The target was a DUF2190 family protein from Moraxellaceae.

Target sequence: MANTTKSAIVAVTMLAMSELIGNRFVSAKGKQATADDPIFGIVPVDAKQGESVAVEILGVGIVESGGAIERGDKVGSDAQGCAVKSETGQFIALSSASGANEPVKVLLR

Starting nanobody, numbered sequentially along the chain: DVQLQESGGGLVQAGGSLRLSCAASGSFSDYSKSGWWRQAPGKEREFVARISSSGSTYLADSVKGRFTISIDSAENTLALQMNRLKPEDTAVYYCFAWGSDAYWGQGTQVTVSS

Nothing here was measured in the lab: all structures and binding effects are computational predictions.

## Trial 1: positions 33 and 52

Engineered into the starting design, the first reference, Lys33 to Arg and Ser52 to Lys loosened predicted binding. Lys33 in CDR1 had hydrogen-bonded to the backbone of target Gly22 and rested against target Asn23, while Ser52 in CDR2 had hydrogen-bonded to target Asp46. The variant could not be placed reliably, and the two effects could not be separated.

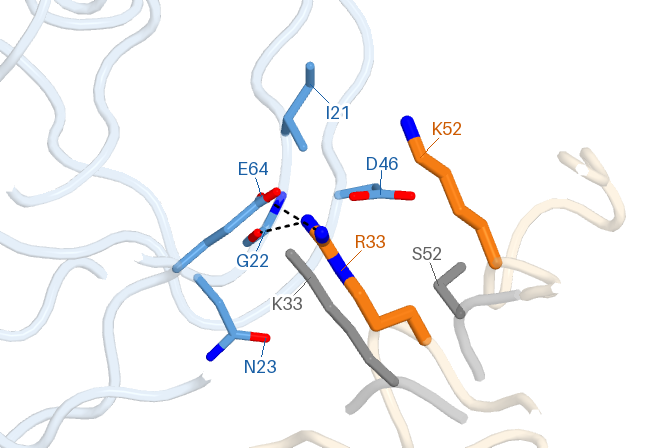
Lys33 to Arg and Ser52 to Lys with target Gly22, Asn23 and Asp46; old side chains are gray, new ones orange and target residues blue. Each close-up shows one of several predicted models, with close polar atoms joined by dashes; the text goes by what most predictions agree on, which may be fewer bonds.

## Trial 2: positions 98 and 100

With Trp98 to Leu and Ser100 to Thr, both in CDR3, the binder was predicted to bind less tightly. Trp98 had lain across target Asn23, Ile62, Glu64, Glu102 and Pro103, whereas Ser100 only grazed target Ile62. No dependable complex emerged. I suspected the loss of the broad indole ring, though this pair could not establish that.

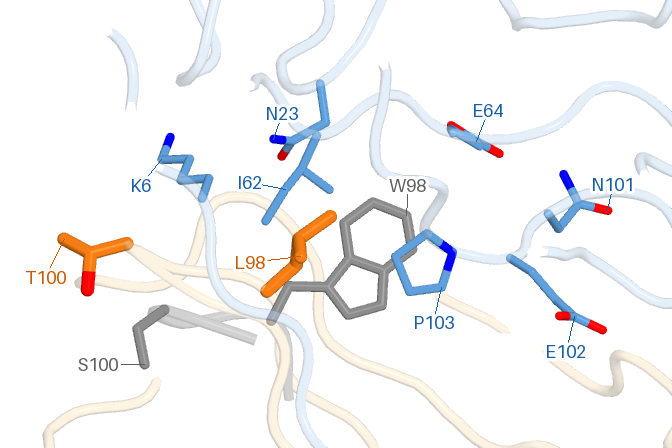
Trp98 to Leu and Ser100 to Thr with target Asn23, Ile62, Glu64 and Pro103.

## Trial 3: positions 32 and 54

The way I saw it, Ser32 to Val with Ser54 to Thr was a loss for predicted binding. Ser32 in CDR1 had hydrogen-bonded to target Asn23, and Ser54 in CDR2 had just brushed target Asp46. Both substitutions added branching near the backbone, and valine also removed a hydroxyl. The variant's position on the target was uncertain.

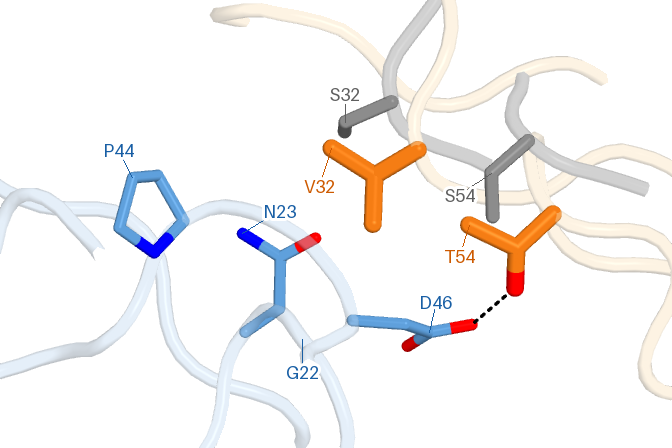
Ser32 to Val and Ser54 to Thr with target Asn23 and Asp46.

## Trial 4: position 32

Consider Ser32 to Val alone, which worsened computed binding. Again no trustworthy arrangement was found, so valine was enough to do harm without Thr54. Its side chain cannot hydrogen-bond, so it presumably suited the amide of target Asn23 less well than the small, polar serine.

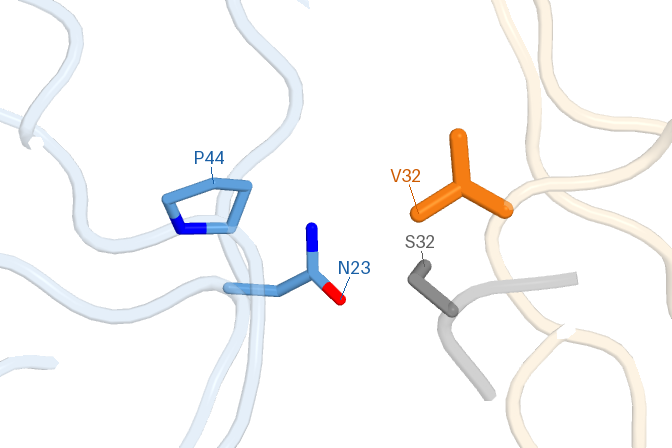
Ser32 to Val with target Asn23 and Pro44.

## Trial 5: positions 32 and 50

Introduced into the reference, Ser32 to Tyr and Arg50 to Gly weakened predicted binding. Tyrosine put a bulky ring where serine had bonded to target Asn23. Arg50 in CDR2 had mixed contacts, forming a salt bridge with target Glu64 while sitting near the like-charged target Arg24, and glycine could do neither. The complex was poorly defined, and neither substitution could be singled out.

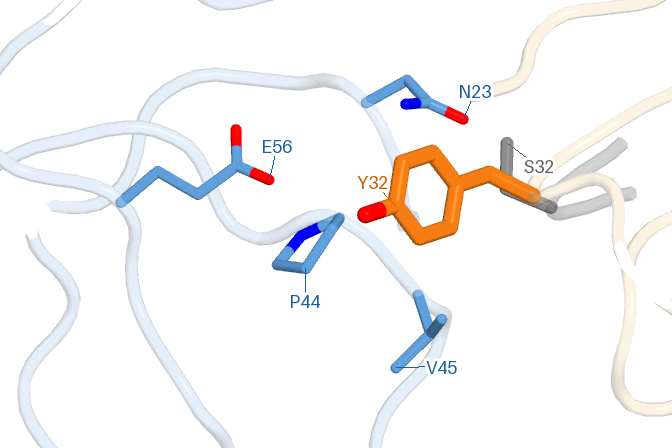
Ser32 to Tyr with target Asn23, Pro44, Val45 and Glu56.

## Trial 6: position 32

With Ser32 to Gln, the binder appeared to bind less tightly in the predictions. Glutamine can form hydrogen bonds, yet it gave no reliable docking to show one with target Asn23. Polarity alone evidently was not enough. Since valine, tyrosine and glutamine are all larger than serine, I inferred that space here might be limited.

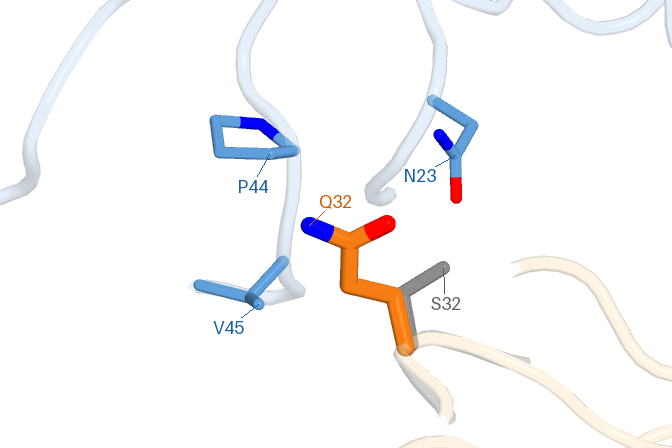
Ser32 to Gln with target Asn23, Pro44 and Val45.

## Trial 7: position 98

As I read it, Trp98 to His was a loss for modelled binding. This variant had no convincing placement either. Histidine keeps a flat ring, but a smaller and more polar one. Like leucine, it probably could not cover the surface that tryptophan spanned around target Ile62 and Pro103.

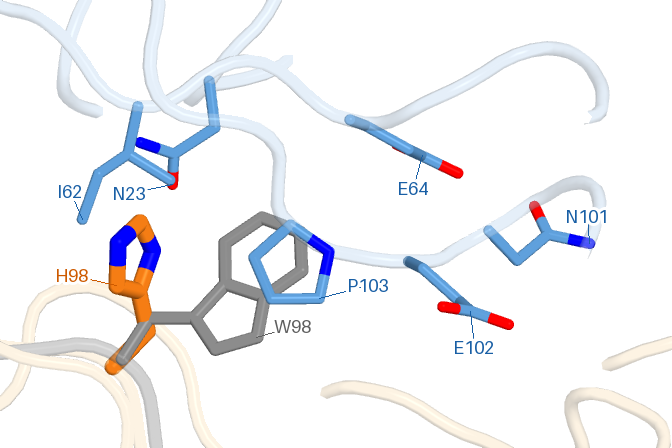
Trp98 to His, laid onto the earlier design's pose, with target Asn23, Ile62, Glu64 and Pro103.

## Trial 8: positions 33 and 52

Take Lys33 to Phe with Ser52 to Glu, which worsened predicted binding. Phenylalanine has no side-chain donor for the backbone of target Gly22, and glutamate would bring negative charge toward target Asp46. Either could have mattered, but the binding mode was too uncertain to tell.

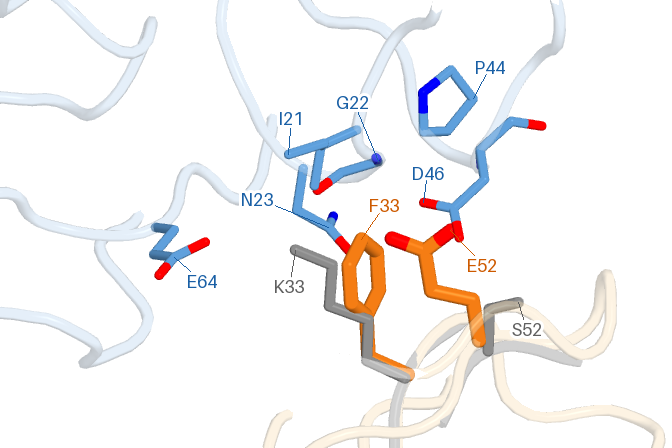
Lys33 to Phe and Ser52 to Glu, laid onto the earlier design's pose, with target Gly22, Asn23 and Asp46.

## Trial 9: position 52

Engineered into the reference alone, Ser52 to Lys loosened computed binding. Lysine might seem a natural partner for target Asp46, but serine's hydrogen bond gave way to an unresolved complex. The spot probably suited a short polar group better than a long charged one. Lys52 could therefore have accounted for trial 1, leaving the effect of Arg33 open.

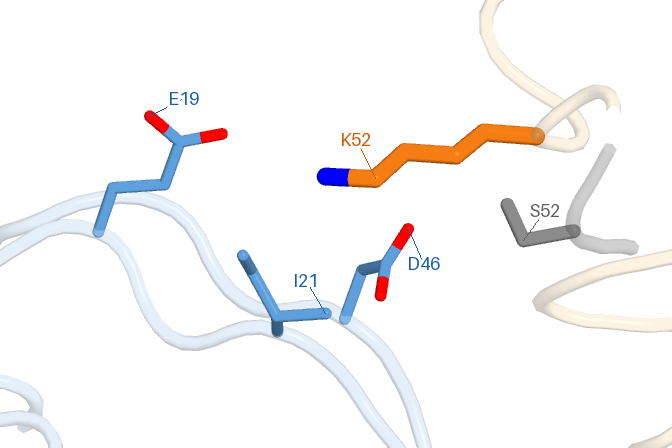
Ser52 to Lys with target Glu19, Ile21 and Asp46.

## Trial 10: positions 52 and 58

With Ser52 to Asn and Tyr58 to Lys, both in CDR2, the binder was predicted to bind far more tightly. Asn52 kept the hydrogen bond to target Asp46 and also nestled against that residue, as a compact, neutral amide can. Tyr58 had made no lasting contact, whereas the flexible Lys58 hydrogen-bonded to target Asn101.

Binder Arg50 lost its salt bridge with target Glu64, a cost apparently outweighed. The gain belonged to the pair, and both substitutions were carried into the new reference.

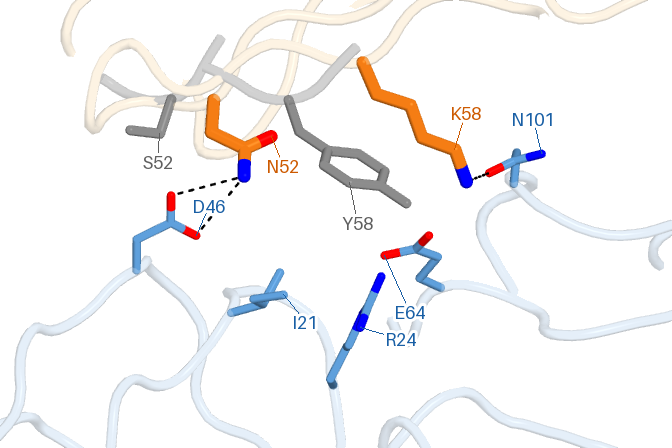
Ser52 to Asn and Tyr58 to Lys with target Asp46, Glu64 and Asn101.

## Trial 11: position 56

To my eye, Ser56 to Asp was a loss for predicted binding. Ser56 in CDR2 had hydrogen-bonded to target Asp46 in the starting design but only skimmed it in the reference. Asp56 made no persistent contact, plausibly because the two carboxylates repelled each other. A new contact between binder Ser32 and target Val45 did not compensate, and Ser56 stayed.

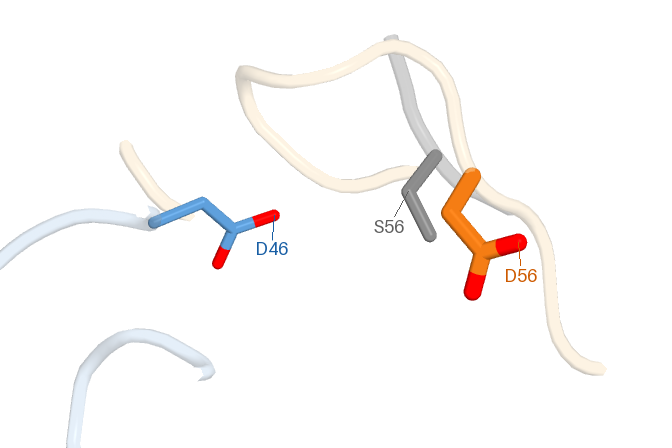
Ser56 to Asp with target Asp46.

## Trial 12: position 33

Consider Lys33 to Arg alone, which improved predicted binding. Arginine preserved lysine's hydrogen bond to the backbone of target Gly22, and it also lay against target Glu64 and formed a salt bridge with it. Its longer reach and broad guanidinium group likely let it serve both partners, despite the nearby positive charge of target Arg24.

Target Glu64 thus regained a charged partner after losing Arg50. Arg33 joined the reference, a reminder that a substitution from a losing pair can deserve its own trial.

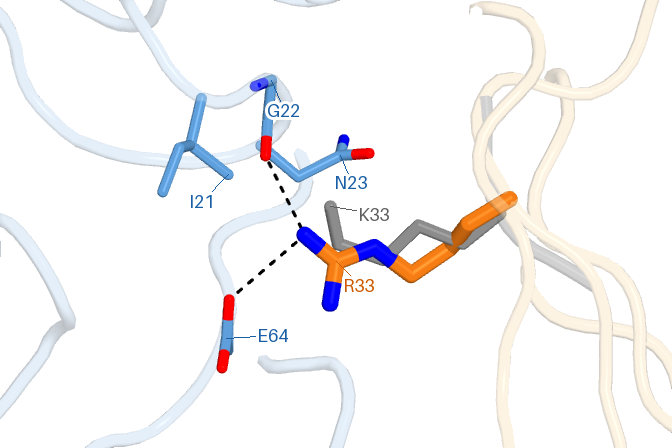
Lys33 to Arg with target Gly22, Asn23 and Glu64.

## Trial 13: position 54

Built into the reference, Ser54 to Asp greatly loosened predicted binding. By this stage Ser54 sat snugly against target Asp46 and hydrogen-bonded to it. The variant had no credible bound arrangement. Replacing a hydroxyl donor with a carboxylate right beside another carboxylate most likely turned attraction into repulsion.

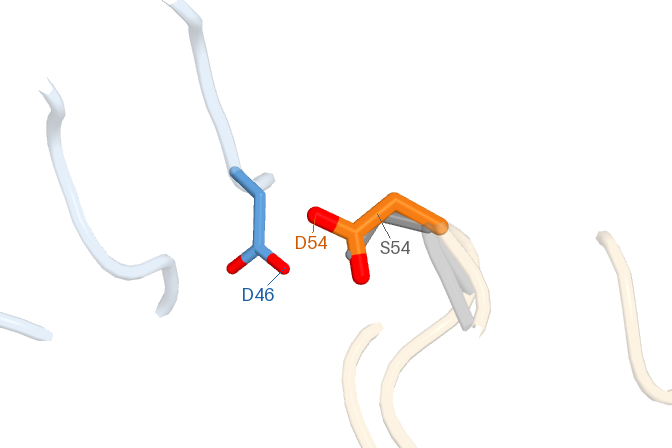
Ser54 to Asp, laid onto the earlier design's pose, with target Asp46.

## Trial 14: position 52

With Asn52 to Val, the modelled binder appeared to bind much less tightly. Valine lost the hydrogen bond to target Asp46 and kept only a glancing contact. Binder Ser54 also lost its close fit against that residue, as did framework Trp37 against target Asn101. This suggested that a short hydrogen-bonding side chain at 52 helped seat the wider interface.

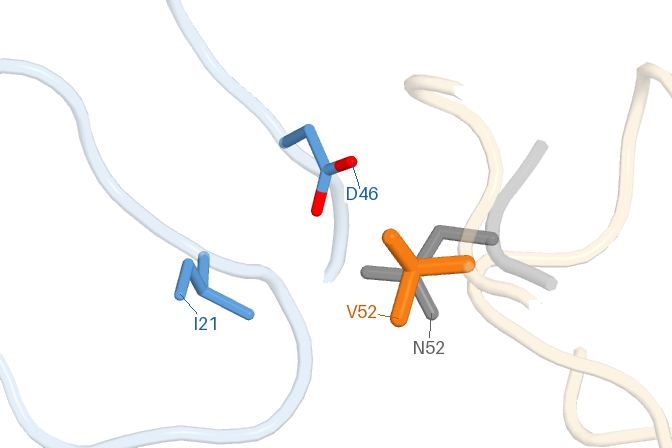
Asn52 to Val with target Ile21 and Asp46.

## Trial 15: position 58

The way I saw it, Lys58 to Thr was a loss for computed binding. The hydrogen bond to target Asn101 disappeared with nothing in its place. Threonine was probably too short, and the original tyrosine had not engaged either, so a long, flexible donor seemed the best fit. Together with trial 14, this indicated that both residues introduced in trial 10 were useful.

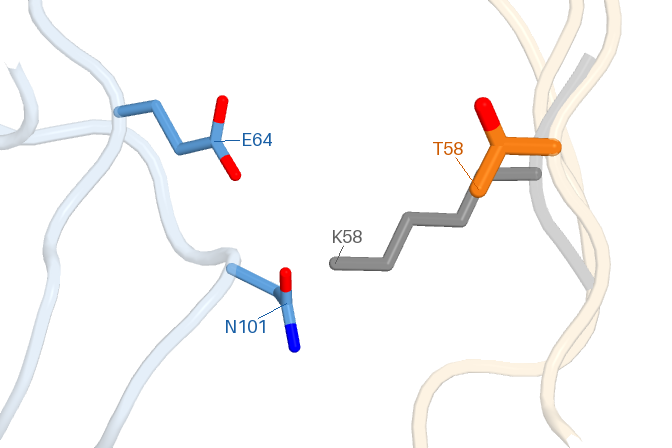
Lys58 to Thr with target Glu64 and Asn101.

## Trial 16: position 56

Take Ser56 to Arg, which improved predicted binding. Where serine had only skimmed target Asp46, arginine formed salt bridges with both Asp46 and Glu19 of the target and lay along its Glu19 and Ile21. A long positive side chain apparently suited these acidic loop residues, consistent with the loss seen for aspartate. Arg56 was kept.

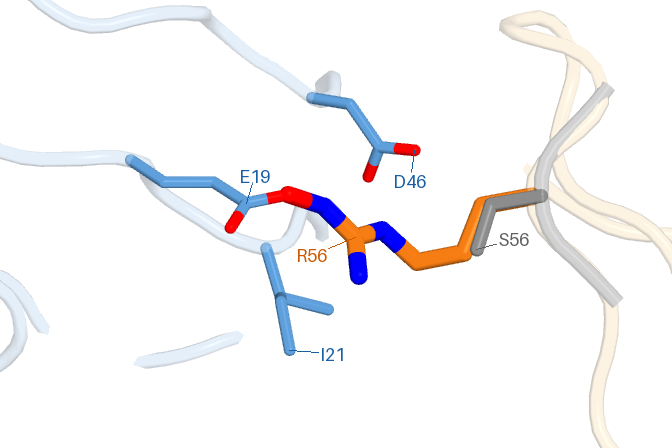
Ser56 to Arg with target Glu19, Ile21 and Asp46.

## What the predictions favor

The best design carried Lys33 to Arg, Ser52 to Asn, Ser56 to Arg and Tyr58 to Lys. Its predicted binding was far better than the starting design's, and its interface was modelled with confidence.

Final sequence: DVQLQESGGGLVQAGGSLRLSCAASGSFSDYSRSGWWRQAPGKEREFVARINSSGRTKLADSVKGRFTISIDSAENTLALQMNRLKPEDTAVYYCFAWGSDAYWGQGTQVTVSS

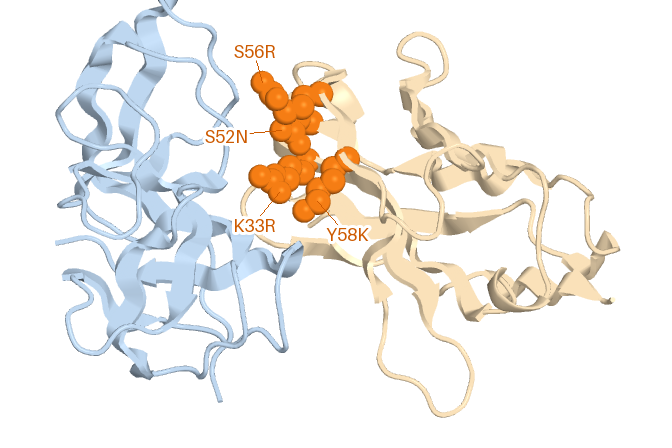
The whole final complex, with the target pale blue, the binder pale orange and side chains that differ from the start as orange spheres.

Around target Asp46, the predictions favored short, neutral hydrogen bonders at binder positions 52 (Asn) and 54 (Ser), with arginine at 56 reaching on to target Glu19. They also favored arginine at 33 for target Gly22 and Glu64, lysine at 58 for target Asn101, a small serine at 32 for target Asn23, and tryptophan's large ring at 98 over target Ile62 and Pro103.

Other contacts in the final model were never varied. Framework Trp37 and Phe47 rested against target Asn101, and binder Ala102 against target Pro103. Binder Arg45 and Asp101 formed salt bridges with target Glu102 and Lys105, respectively.

The predictions argued against acidic residues facing target Asp46, larger side chains at 32, smaller ones at 98, threonine at 58, and valine or lysine at 52. Positive charge was favored where a long side chain had room to reach its partner, while the closest polar contacts were best left to compact, neutral residues.